# Reading an antibody interface on a Snodgrassella protein

The target is an Immunity protein 35 domain-containing protein from Snodgrassella, possibly just one domain of it.

Target sequence: MIKFTEALKLARNHISKMNISCEIVHIERFSEGWYFCYQSRNYLDTGNFSDILAGNAPIIVDKDTGVVINTVSAYPIE

The binder is an antibody Fv, with heavy (HC) and light (LC) chains each numbered sequentially.

Starting design: VH: EVQLVESGGVLVKPGGSLKLSCAASGFTFSDYEMSWVRQTPEKRLEWVATIEEDGSEKYYTDDVKGRFTVSRDNARNNLFLQMSHLRSEDTGIYYCSRIDDFDTIEFWGRGTTLTVSS VL: DIQMTQSPTSLSVSVGETVTITCRISENIGFNLAWYQQKEGKSPQLLVYAANKLADGVPSRFSGSGSGTQYSLKINSLQSEDFGNYYCQHSDDDSITFGGGTKVEIK

In silico complex, binder last:
Amino acid sequence: MIKFTEALKLARNHISKMNISCEIVHIERFSEGWYFCYQSRNYLDTGNFSDILAGNAPIIVDKDTGVVINTVSAYPIE
Amino acid sequence: EVQLVESGGVLVKPGGSLKLSCAASGFTFSDYEMSWVRQTPEKRLEWVATIEEDGSEKYYTDDVKGRFTVSRDNARNNLFLQMSHLRSEDTGIYYCSRIDDFDTIEFWGRGTTLTVSS
Amino acid sequence: DIQMTQSPTSLSVSVGETVTITCRISENIGFNLAWYQQKEGKSPQLLVYAANKLADGVPSRFSGSGSGTQYSLKINSLQSEDFGNYYCQHSDDDSITFGGGTKVEIK
């Protein structure tokens, strides 16, 4: 089982590859690992609704393998 | 009920040595990383050392490297801090701490007070 | 090395006021931040973890917020039992760092 700090690094690395600057805004633990919700940096800094991300899937990190998934269909989310 | 009870804190002269102990109960001790955190007379919290569940890895703040050794006895549910070459800056309350989810400390011991003074 | 700057260093406030304490970190820490309360003569107690999640039994007047390099703890309608010291905390793979602390005292 990987440590939380490693999972966080993997999620942040995934975010760093996105076309727009994003930040993590919520983390949850679930039975298969962690999921990380994120939002655009511009929206967080300015509140401008034109920059808000909506419907973006969380980043999921598997606790056993460290595999990073950015789609809700791979795991049930409660 | 999780309990962490530290002992061994006393007055020690500079250059001296001392071993602190922490007795753990109410949880499976070997499942958790354990840490020592100290509080200075100025009320600052300073992390001292962390030891992994099986004792295979140990981490120290730079200030104490080469002087302090953290260890654990999983058969007896004890955490230890062996300290040597003590300095006045080591004075403080030493807390036994369990590392929980998200690398937070939900359970702190009651603390044991070390005073390093001439 | 992670630098954590906690502000203000102290607050003098009345019961019922709203308090905000800020922790600024020299690097983006990715939401891995906790807040602790320490009452006089007691051990620290966890209030908030993962930046915005309340620990079990913590009243809802406490909340955590922020992202990236700046995080805040807010106490809405401060109660008499809320006076004490508050600390932010971050962990990485091999170390733990605490903020310098904020003393919240009665006006």

The site spans a helical face (Phe4, Thr5, Glu6, Leu8, Lys9, Arg12), nearby Lys3, and strands carrying Glu23 to Arg29 and Trp34. Binder residues always carry HC or LC; unlabelled residues are the target's. All structures and binding effects are computed, not measured, and may be mistaken.

## 1. HC F102S + HC D103R + LC D93E

HC Phe102 packs against Phe4, Ile27, Arg29 and Trp34, while HC Asp103 grazes Phe4 and Thr5. LC Asp93 hydrogen-bonds to Thr5 and pairs with Lys9. Predicted affinity is far lower, and no reliable pose emerges. Losing the ring is a plausible cause, though not isolated here.

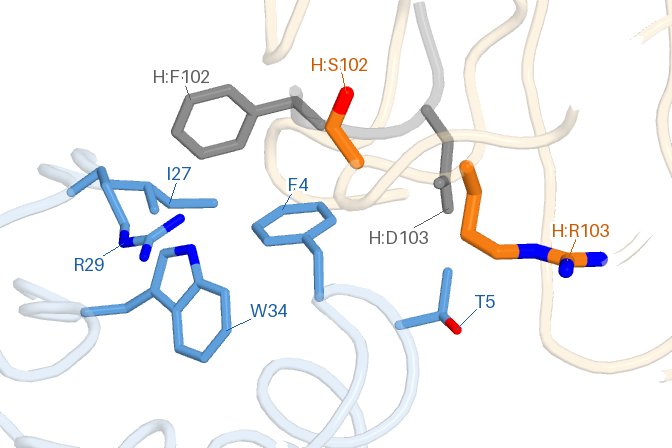
HC F102S + HC D103R near Phe4, Thr5, Ile27, Arg29 and Trp34, with old side chains gray, new ones orange and target residues blue. These views use one predicted model apiece and draw its polar contacts as dashes; the text follows the consensus of the predictions, so the two can differ.

## 2. HC F102I + LC F31Y + LC D93Y

Alongside HC Phe102 and LC Asp93, this step changes LC Phe31, which lies along Ile24 to Ile27. The result is a large predicted loss, with an uncertain pose. Isoleucine may be a poor stand-in for a flat ring, but either tyrosine could contribute.

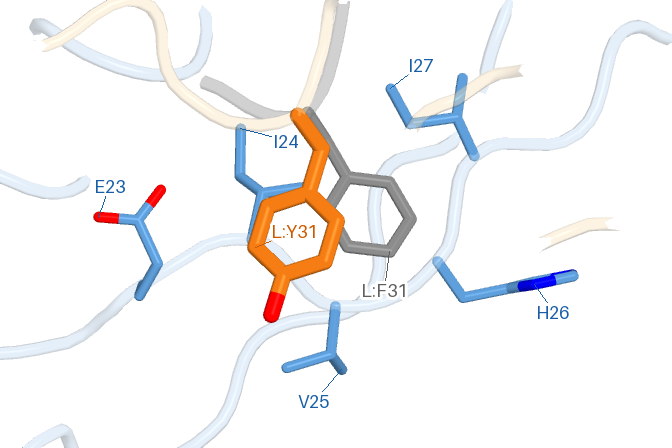
LC F31Y beside Glu23 to Ile27.

## 3. HC F102S + LC G30M + LC N52L

HC Phe102 changes with two peripheral residues: LC Gly30 skims Leu8, Arg12, Ile24 and Ile27, and LC Asn52 skims Val25 and His26. This is predicted to be strongly deleterious. No dependable pose remains, so the added hydrophobic side chains apparently cannot replace the ring.

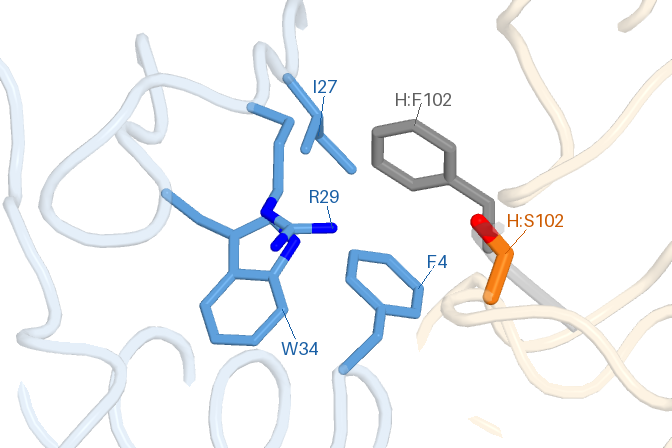
HC F102S among Phe4, Ile27, Arg29 and Trp34.

## 4. HC E33T + HC D103F + LC F31P

HC Glu33 forms a salt bridge with Lys3, HC Asp103 brushes the helix, and LC Phe31 covers the strand. The combination is predicted to be neutral and is not kept. The salt bridge goes, LC Pro31 touches only Ile24 and Ile27, and HC Phe102 loses Ile27 and Trp34. New packing of HC Phe103 on Lys3 and Thr5 may compensate.

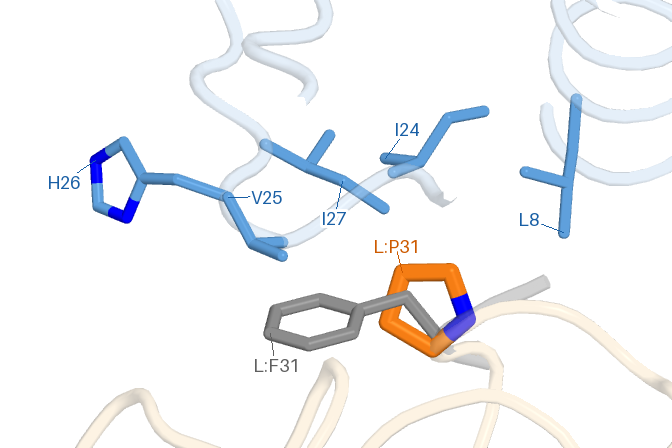
LC F31P near Leu8 and Ile24 to Ile27.

## 5. LC S91Q

LC Ser91 makes only glancing contact with Thr5. Predicted affinity is essentially unchanged, so serine stays. Glutamine is equally marginal, probably explaining the indifference, although HC Asp103 gains packing on Phe4.

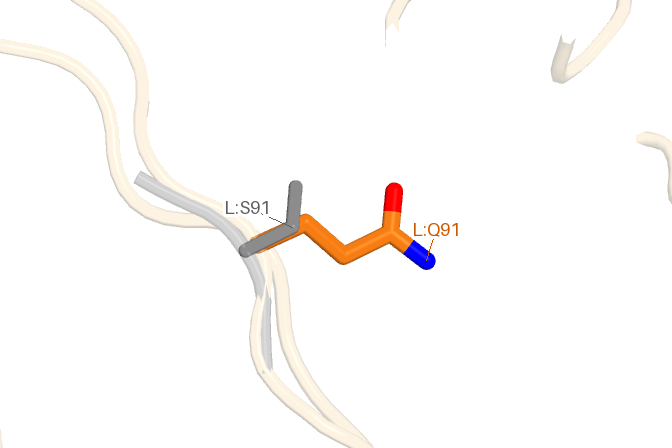
LC S91Q, with no target residue close enough to draw.

## 6. HC F102V + LC G30V + LC N32V

Valines replace HC Phe102, the lightly touching LC Gly30, and LC Asn32, which rests on Phe4 and Leu8. A large predicted loss follows, without a trustworthy pose. Short, branched side chains may fit badly at any of these positions.

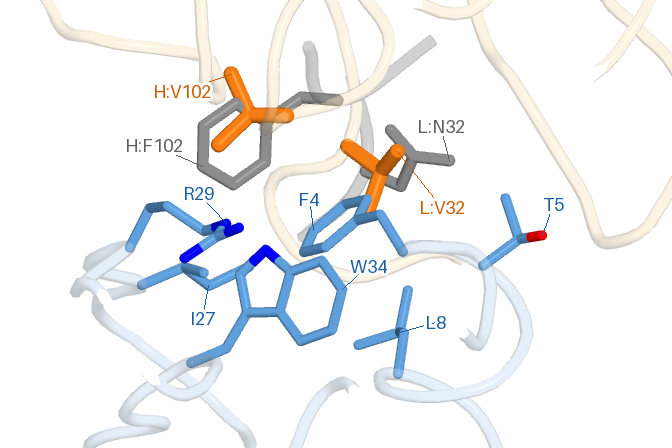
HC F102V + LC N32V around Phe4, Thr5, Leu8, Ile27, Arg29 and Trp34.

## 7. HC F102L + LC I29T + LC D93P

LC Ile29, just within reach of Leu8 and Arg12, changes together with HC Phe102 and the Lys9 partner LC Asp93. Predicted affinity is lower and the pose unresolved. The decline is milder than before, perhaps because leucine better approximates phenylalanine, but the accompanying substitutions cloud the comparison.

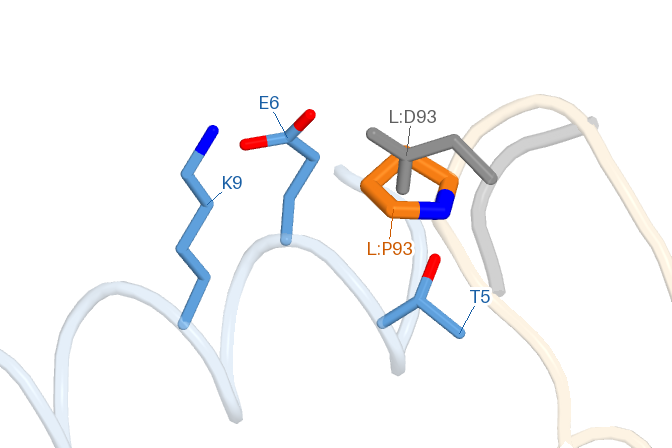
LC D93P beside Thr5, Glu6 and Lys9.

## 8. LC G30D

LC Gly30 has no side chain and only skirts Leu8, Arg12, Ile24 and Ile27. Aspartate is predicted to be beneficial, and this design becomes the running best. It packs on Leu8 and forms a salt bridge with Arg12, though it sits near the like-charged Glu23. A compact side chain probably fills unused space.

Elsewhere, HC Asp101 gains contacts with Arg29 and Trp34, and HC Asp103 with Lys3. HC Glu52 loses its Lys3 salt bridge, HC Phe102 its Ile27 contact, and LC Asn28 a backbone hydrogen bond to Arg12.

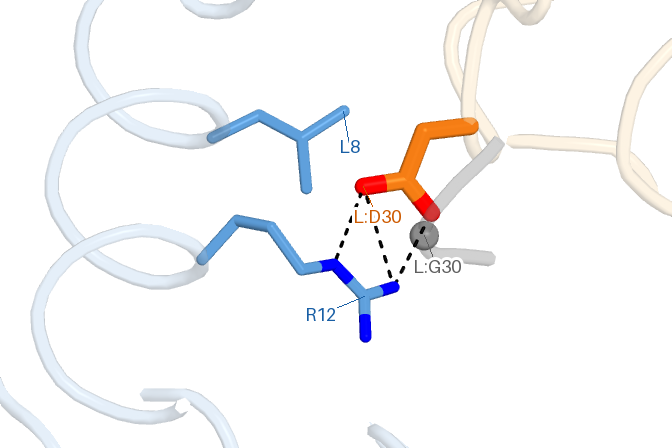
LC G30D beside Leu8 and Arg12.

## 9. HC D101W

HC Asp101 packs and forms a salt bridge with Arg29, and makes a backbone hydrogen bond to Trp34. The substitution is predicted to be neutral and is set aside. Tryptophan retains that hydrogen bond and spreads over Met1, Arg29, Gly33, Trp34 and Lys63. Broader packing seemingly just offsets the lost charge pair.

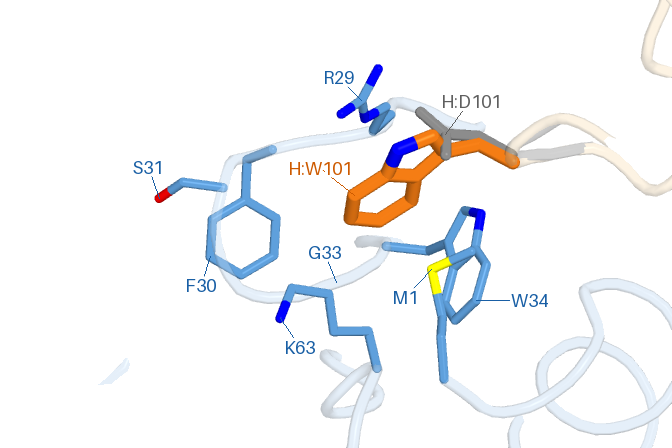
HC D101W near Met1, Arg29, Gly33, Trp34 and Lys63.

## 10. LC D92L

LC Asp92 sits at the fringe of Lys3 and Thr5. Leucine is predicted to be strongly deleterious, leaving no credible pose. Such faint contacts do not explain this; the aspartate may support its loop or complement nearby lysines.

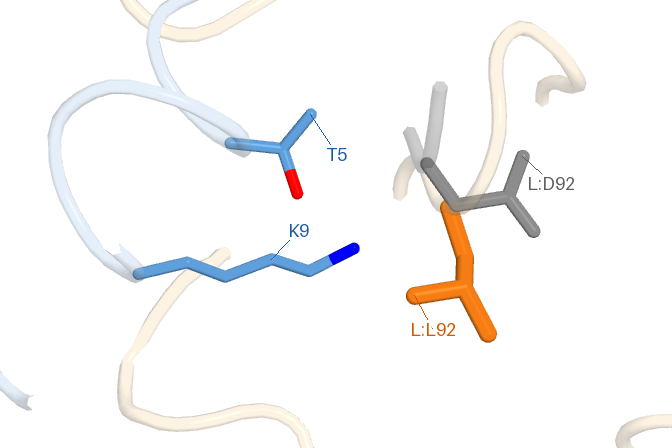
LC D92L, laid onto the running best's pose, near Thr5 and Lys9.

## 11. HC F102D + LC D30V

HC Phe102 now contacts Phe4, Arg29 and Trp34, while LC Asp30 engages Leu8 and Arg12. Predicted affinity drops sharply, and the binder cannot be placed reliably. Burying a carboxylate among aromatic residues is probably costly, though the valine may share responsibility.

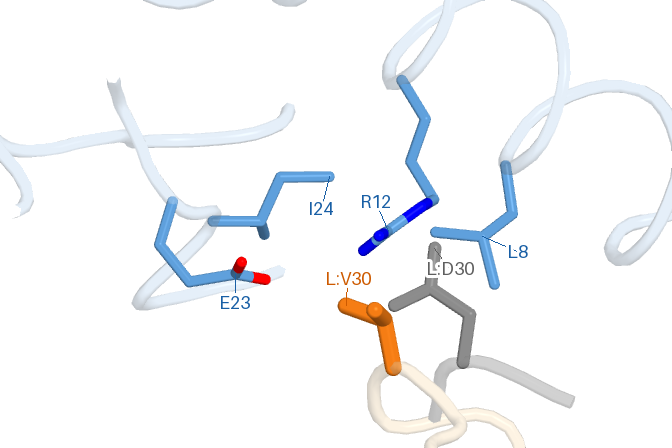
LC D30V near Leu8, Arg12, Glu23 and Ile24.

## 12. HC F102V

Here only HC Phe102, seated against Phe4, Arg29 and Trp34, changes. The predicted loss is large, again with no settled pose. This isolates the position: valine is hydrophobic, but presumably lacks the reach and flat face to span these residues.

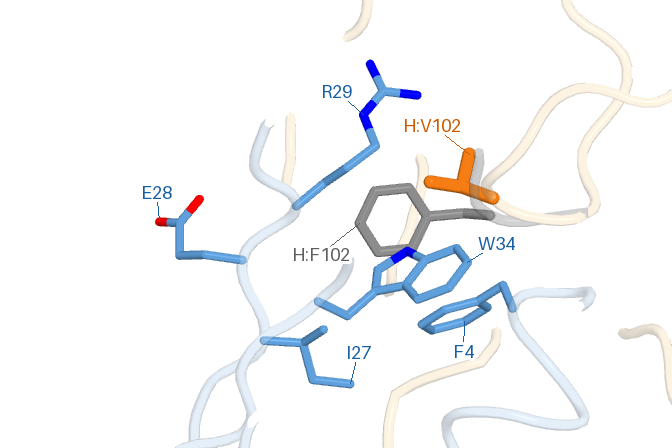
HC F102V among Phe4, Ile27, Glu28, Arg29 and Trp34.

## 13. LC F31L + LC D93I

In the running best, LC Phe31 touches Ile24 and Ile27, and LC Asp93 pairs with Lys9. Together the substitutions give a predicted gain, and both carry forward. LC Leu31 adds Val25, while LC Ile93 trades the salt bridge for packing on Thr5, Glu6 and Lys9. HC Asp103 gains a hydrogen bond to Thr5, LC Asp30 reaches Ile24, and LC Asn32 packs on Leu8. A closer overall fit seems likely, though neither substitution can claim it alone.

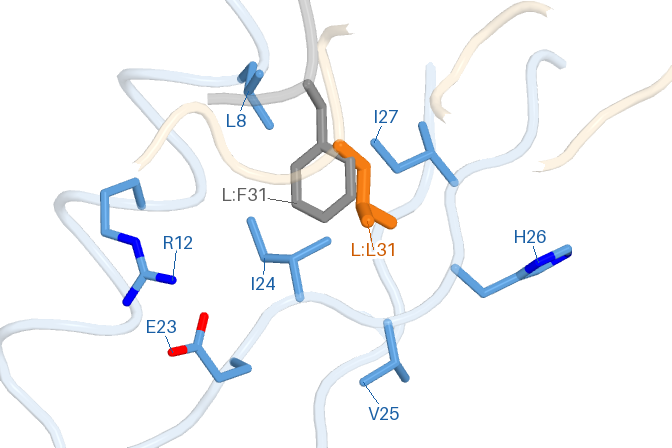
LC F31L near Leu8, Arg12 and Glu23 to Ile27.

## 14. LC D30Y

LC Asp30 packs on Leu8 and Ile24 and pairs with Arg12, close to Glu23. Predicted affinity is lower with tyrosine. It packs on Leu8 and Arg12 but loses Ile24 and the salt bridge. The ring may be too bulky for this corner.

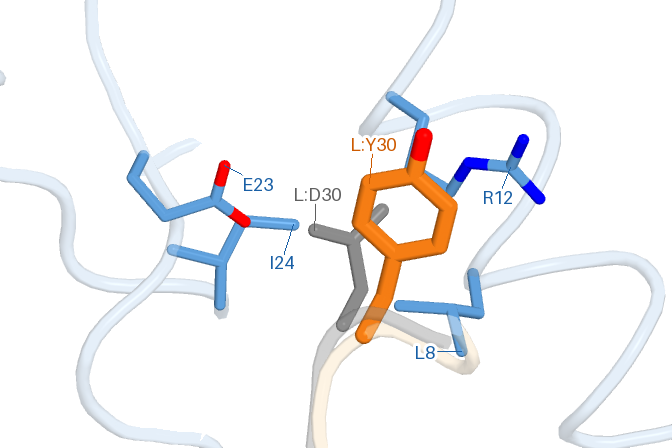
LC D30Y near Leu8, Arg12, Glu23 and Ile24.

## 15. HC D101L + HC D103Q + LC D30Y

Three aspartates change: HC Asp101 at Arg29 and Trp34, LC Asp30 at Leu8, Arg12 and Ile24, and HC Asp103, which packs on Lys3 and Phe4 and hydrogen-bonds to Thr5. The set is predicted to be deleterious. HC Gln103 preserves the Thr5 bonds, but HC Leu101 keeps only Arg29 packing. LC Asn32 and LC Ser91 lose hydrogen bonds to Thr5, and LC Ile93 loses Lys9. The tyrosine, unfavorable alone, could account for much of the decline.

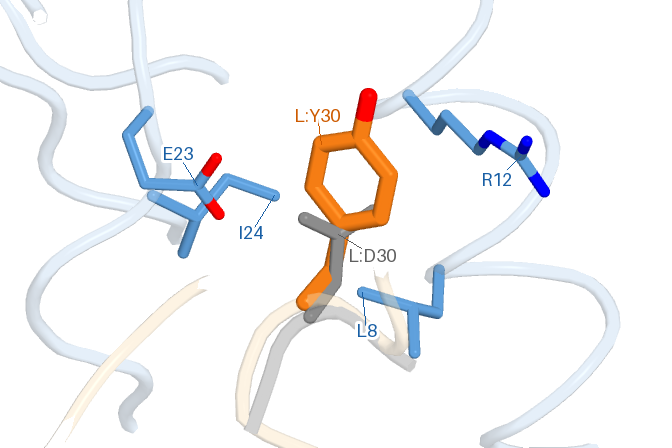
LC D30Y with Leu8, Arg12, Glu23 and Ile24.

## 16. LC N28G + LC L31F + LC N32Q

LC Asn28 lightly touches Arg12 and Glu23, and LC Leu31 covers Ile24, Val25 and Ile27. LC Asn32 packs on Phe4 and Leu8 and hydrogen-bonds to Thr5. Predicted affinity falls steeply. LC Gly28 has no lasting contact, LC Phe31 leaves Val25 and reaches Phe4 and Leu8, and LC Gln32 retains only Leu8. Neighboring contacts with Ile24 and Lys9 also disappear, suggesting a displaced loop.

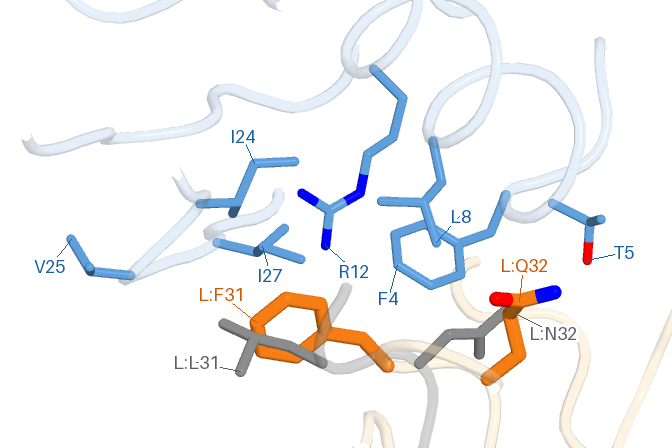
LC L31F + LC N32Q near Phe4, Thr5, Leu8, Arg12, Ile24, Val25 and Ile27.

## 17. HC E57K + HC E106D + LC D30A

HC Glu57 and HC Glu106 make no persistent target contact; LC Asp30 lies against Leu8, Arg12 and Ile24, near Glu23. The combination is predicted to be beneficial and becomes the running best. LC Ala30 packs on Leu8 and Arg12, LC Asn28 gains hydrogen bonds to Arg12 and Glu23, and LC Leu31 reaches His26. The Arg12 salt bridge thus appears dispensable, and removing repulsion from Glu23 may help. Both HC replacements stay out of contact, but indirect effects cannot be excluded.

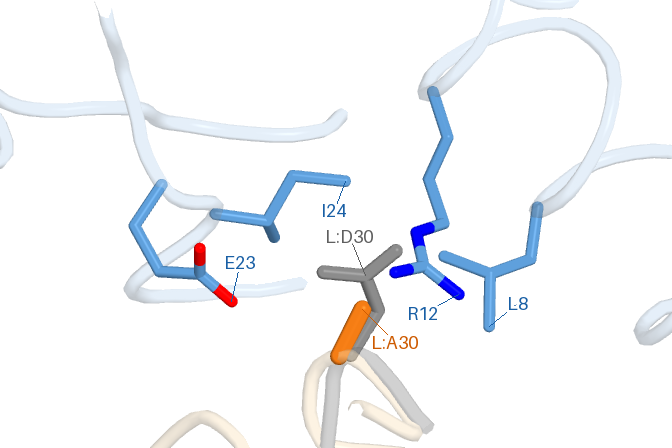
LC D30A near Leu8, Arg12, Glu23 and Ile24.

## What the target wants

The best design carries HC E57K + HC E106D + LC G30A + LC F31L + LC D93I. Its modelled interface is confident, and its predicted affinity is far higher than at the start.

Final design: VH: EVQLVESGGVLVKPGGSLKLSCAASGFTFSDYEMSWVRQTPEKRLEWVATIEEDGSKKYYTDDVKGRFTVSRDNARNNLFLQMSHLRSEDTGIYYCSRIDDFDTIDFWGRGTTLTVSS VL: DIQMTQSPTSLSVSVGETVTITCRISENIALNLAWYQQKEGKSPQLLVYAANKLADGVPSRFSGSGSGTQYSLKINSLQSEDFGNYYCQHSDIDSITFGGGTKVEIK

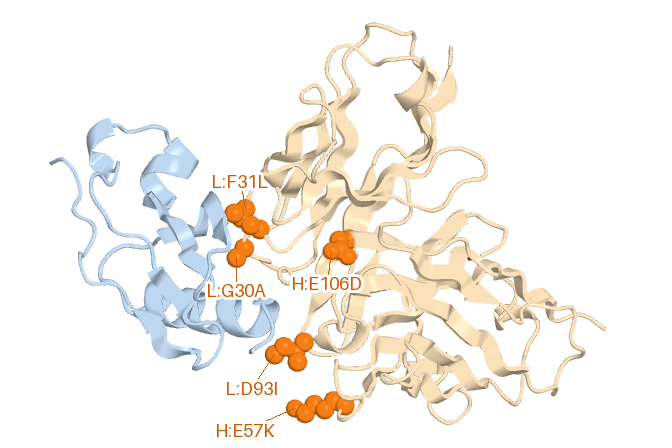
The final complex, with the target pale blue, the binder pale orange and side chains differing from the start as orange spheres.

The predictions favor phenylalanine at HC 102, against Phe4, Ile27, Arg29 and Trp34. They favor a compact side chain at LC 30 beside Leu8 and Arg12 and, as a pair, aliphatic residues at LC 31 along the strand and LC 93 on the helix.

Around this core, the favored design keeps LC Asn28 at Arg12 and Glu23, LC Asn32 on Phe4 and Leu8, and HC Asp103 hydrogen-bonded to Thr5. Salt bridges join HC Glu33 to Lys3, HC Asp101 to Arg29, LC Lys53 to Glu28 and LC Asp92 to Lys9, although HC 101 also tolerates tryptophan. The predictions argue against small or non-aromatic residues at HC 102, a bulky ring at LC 30, and exchanging LC Asp92 for leucine.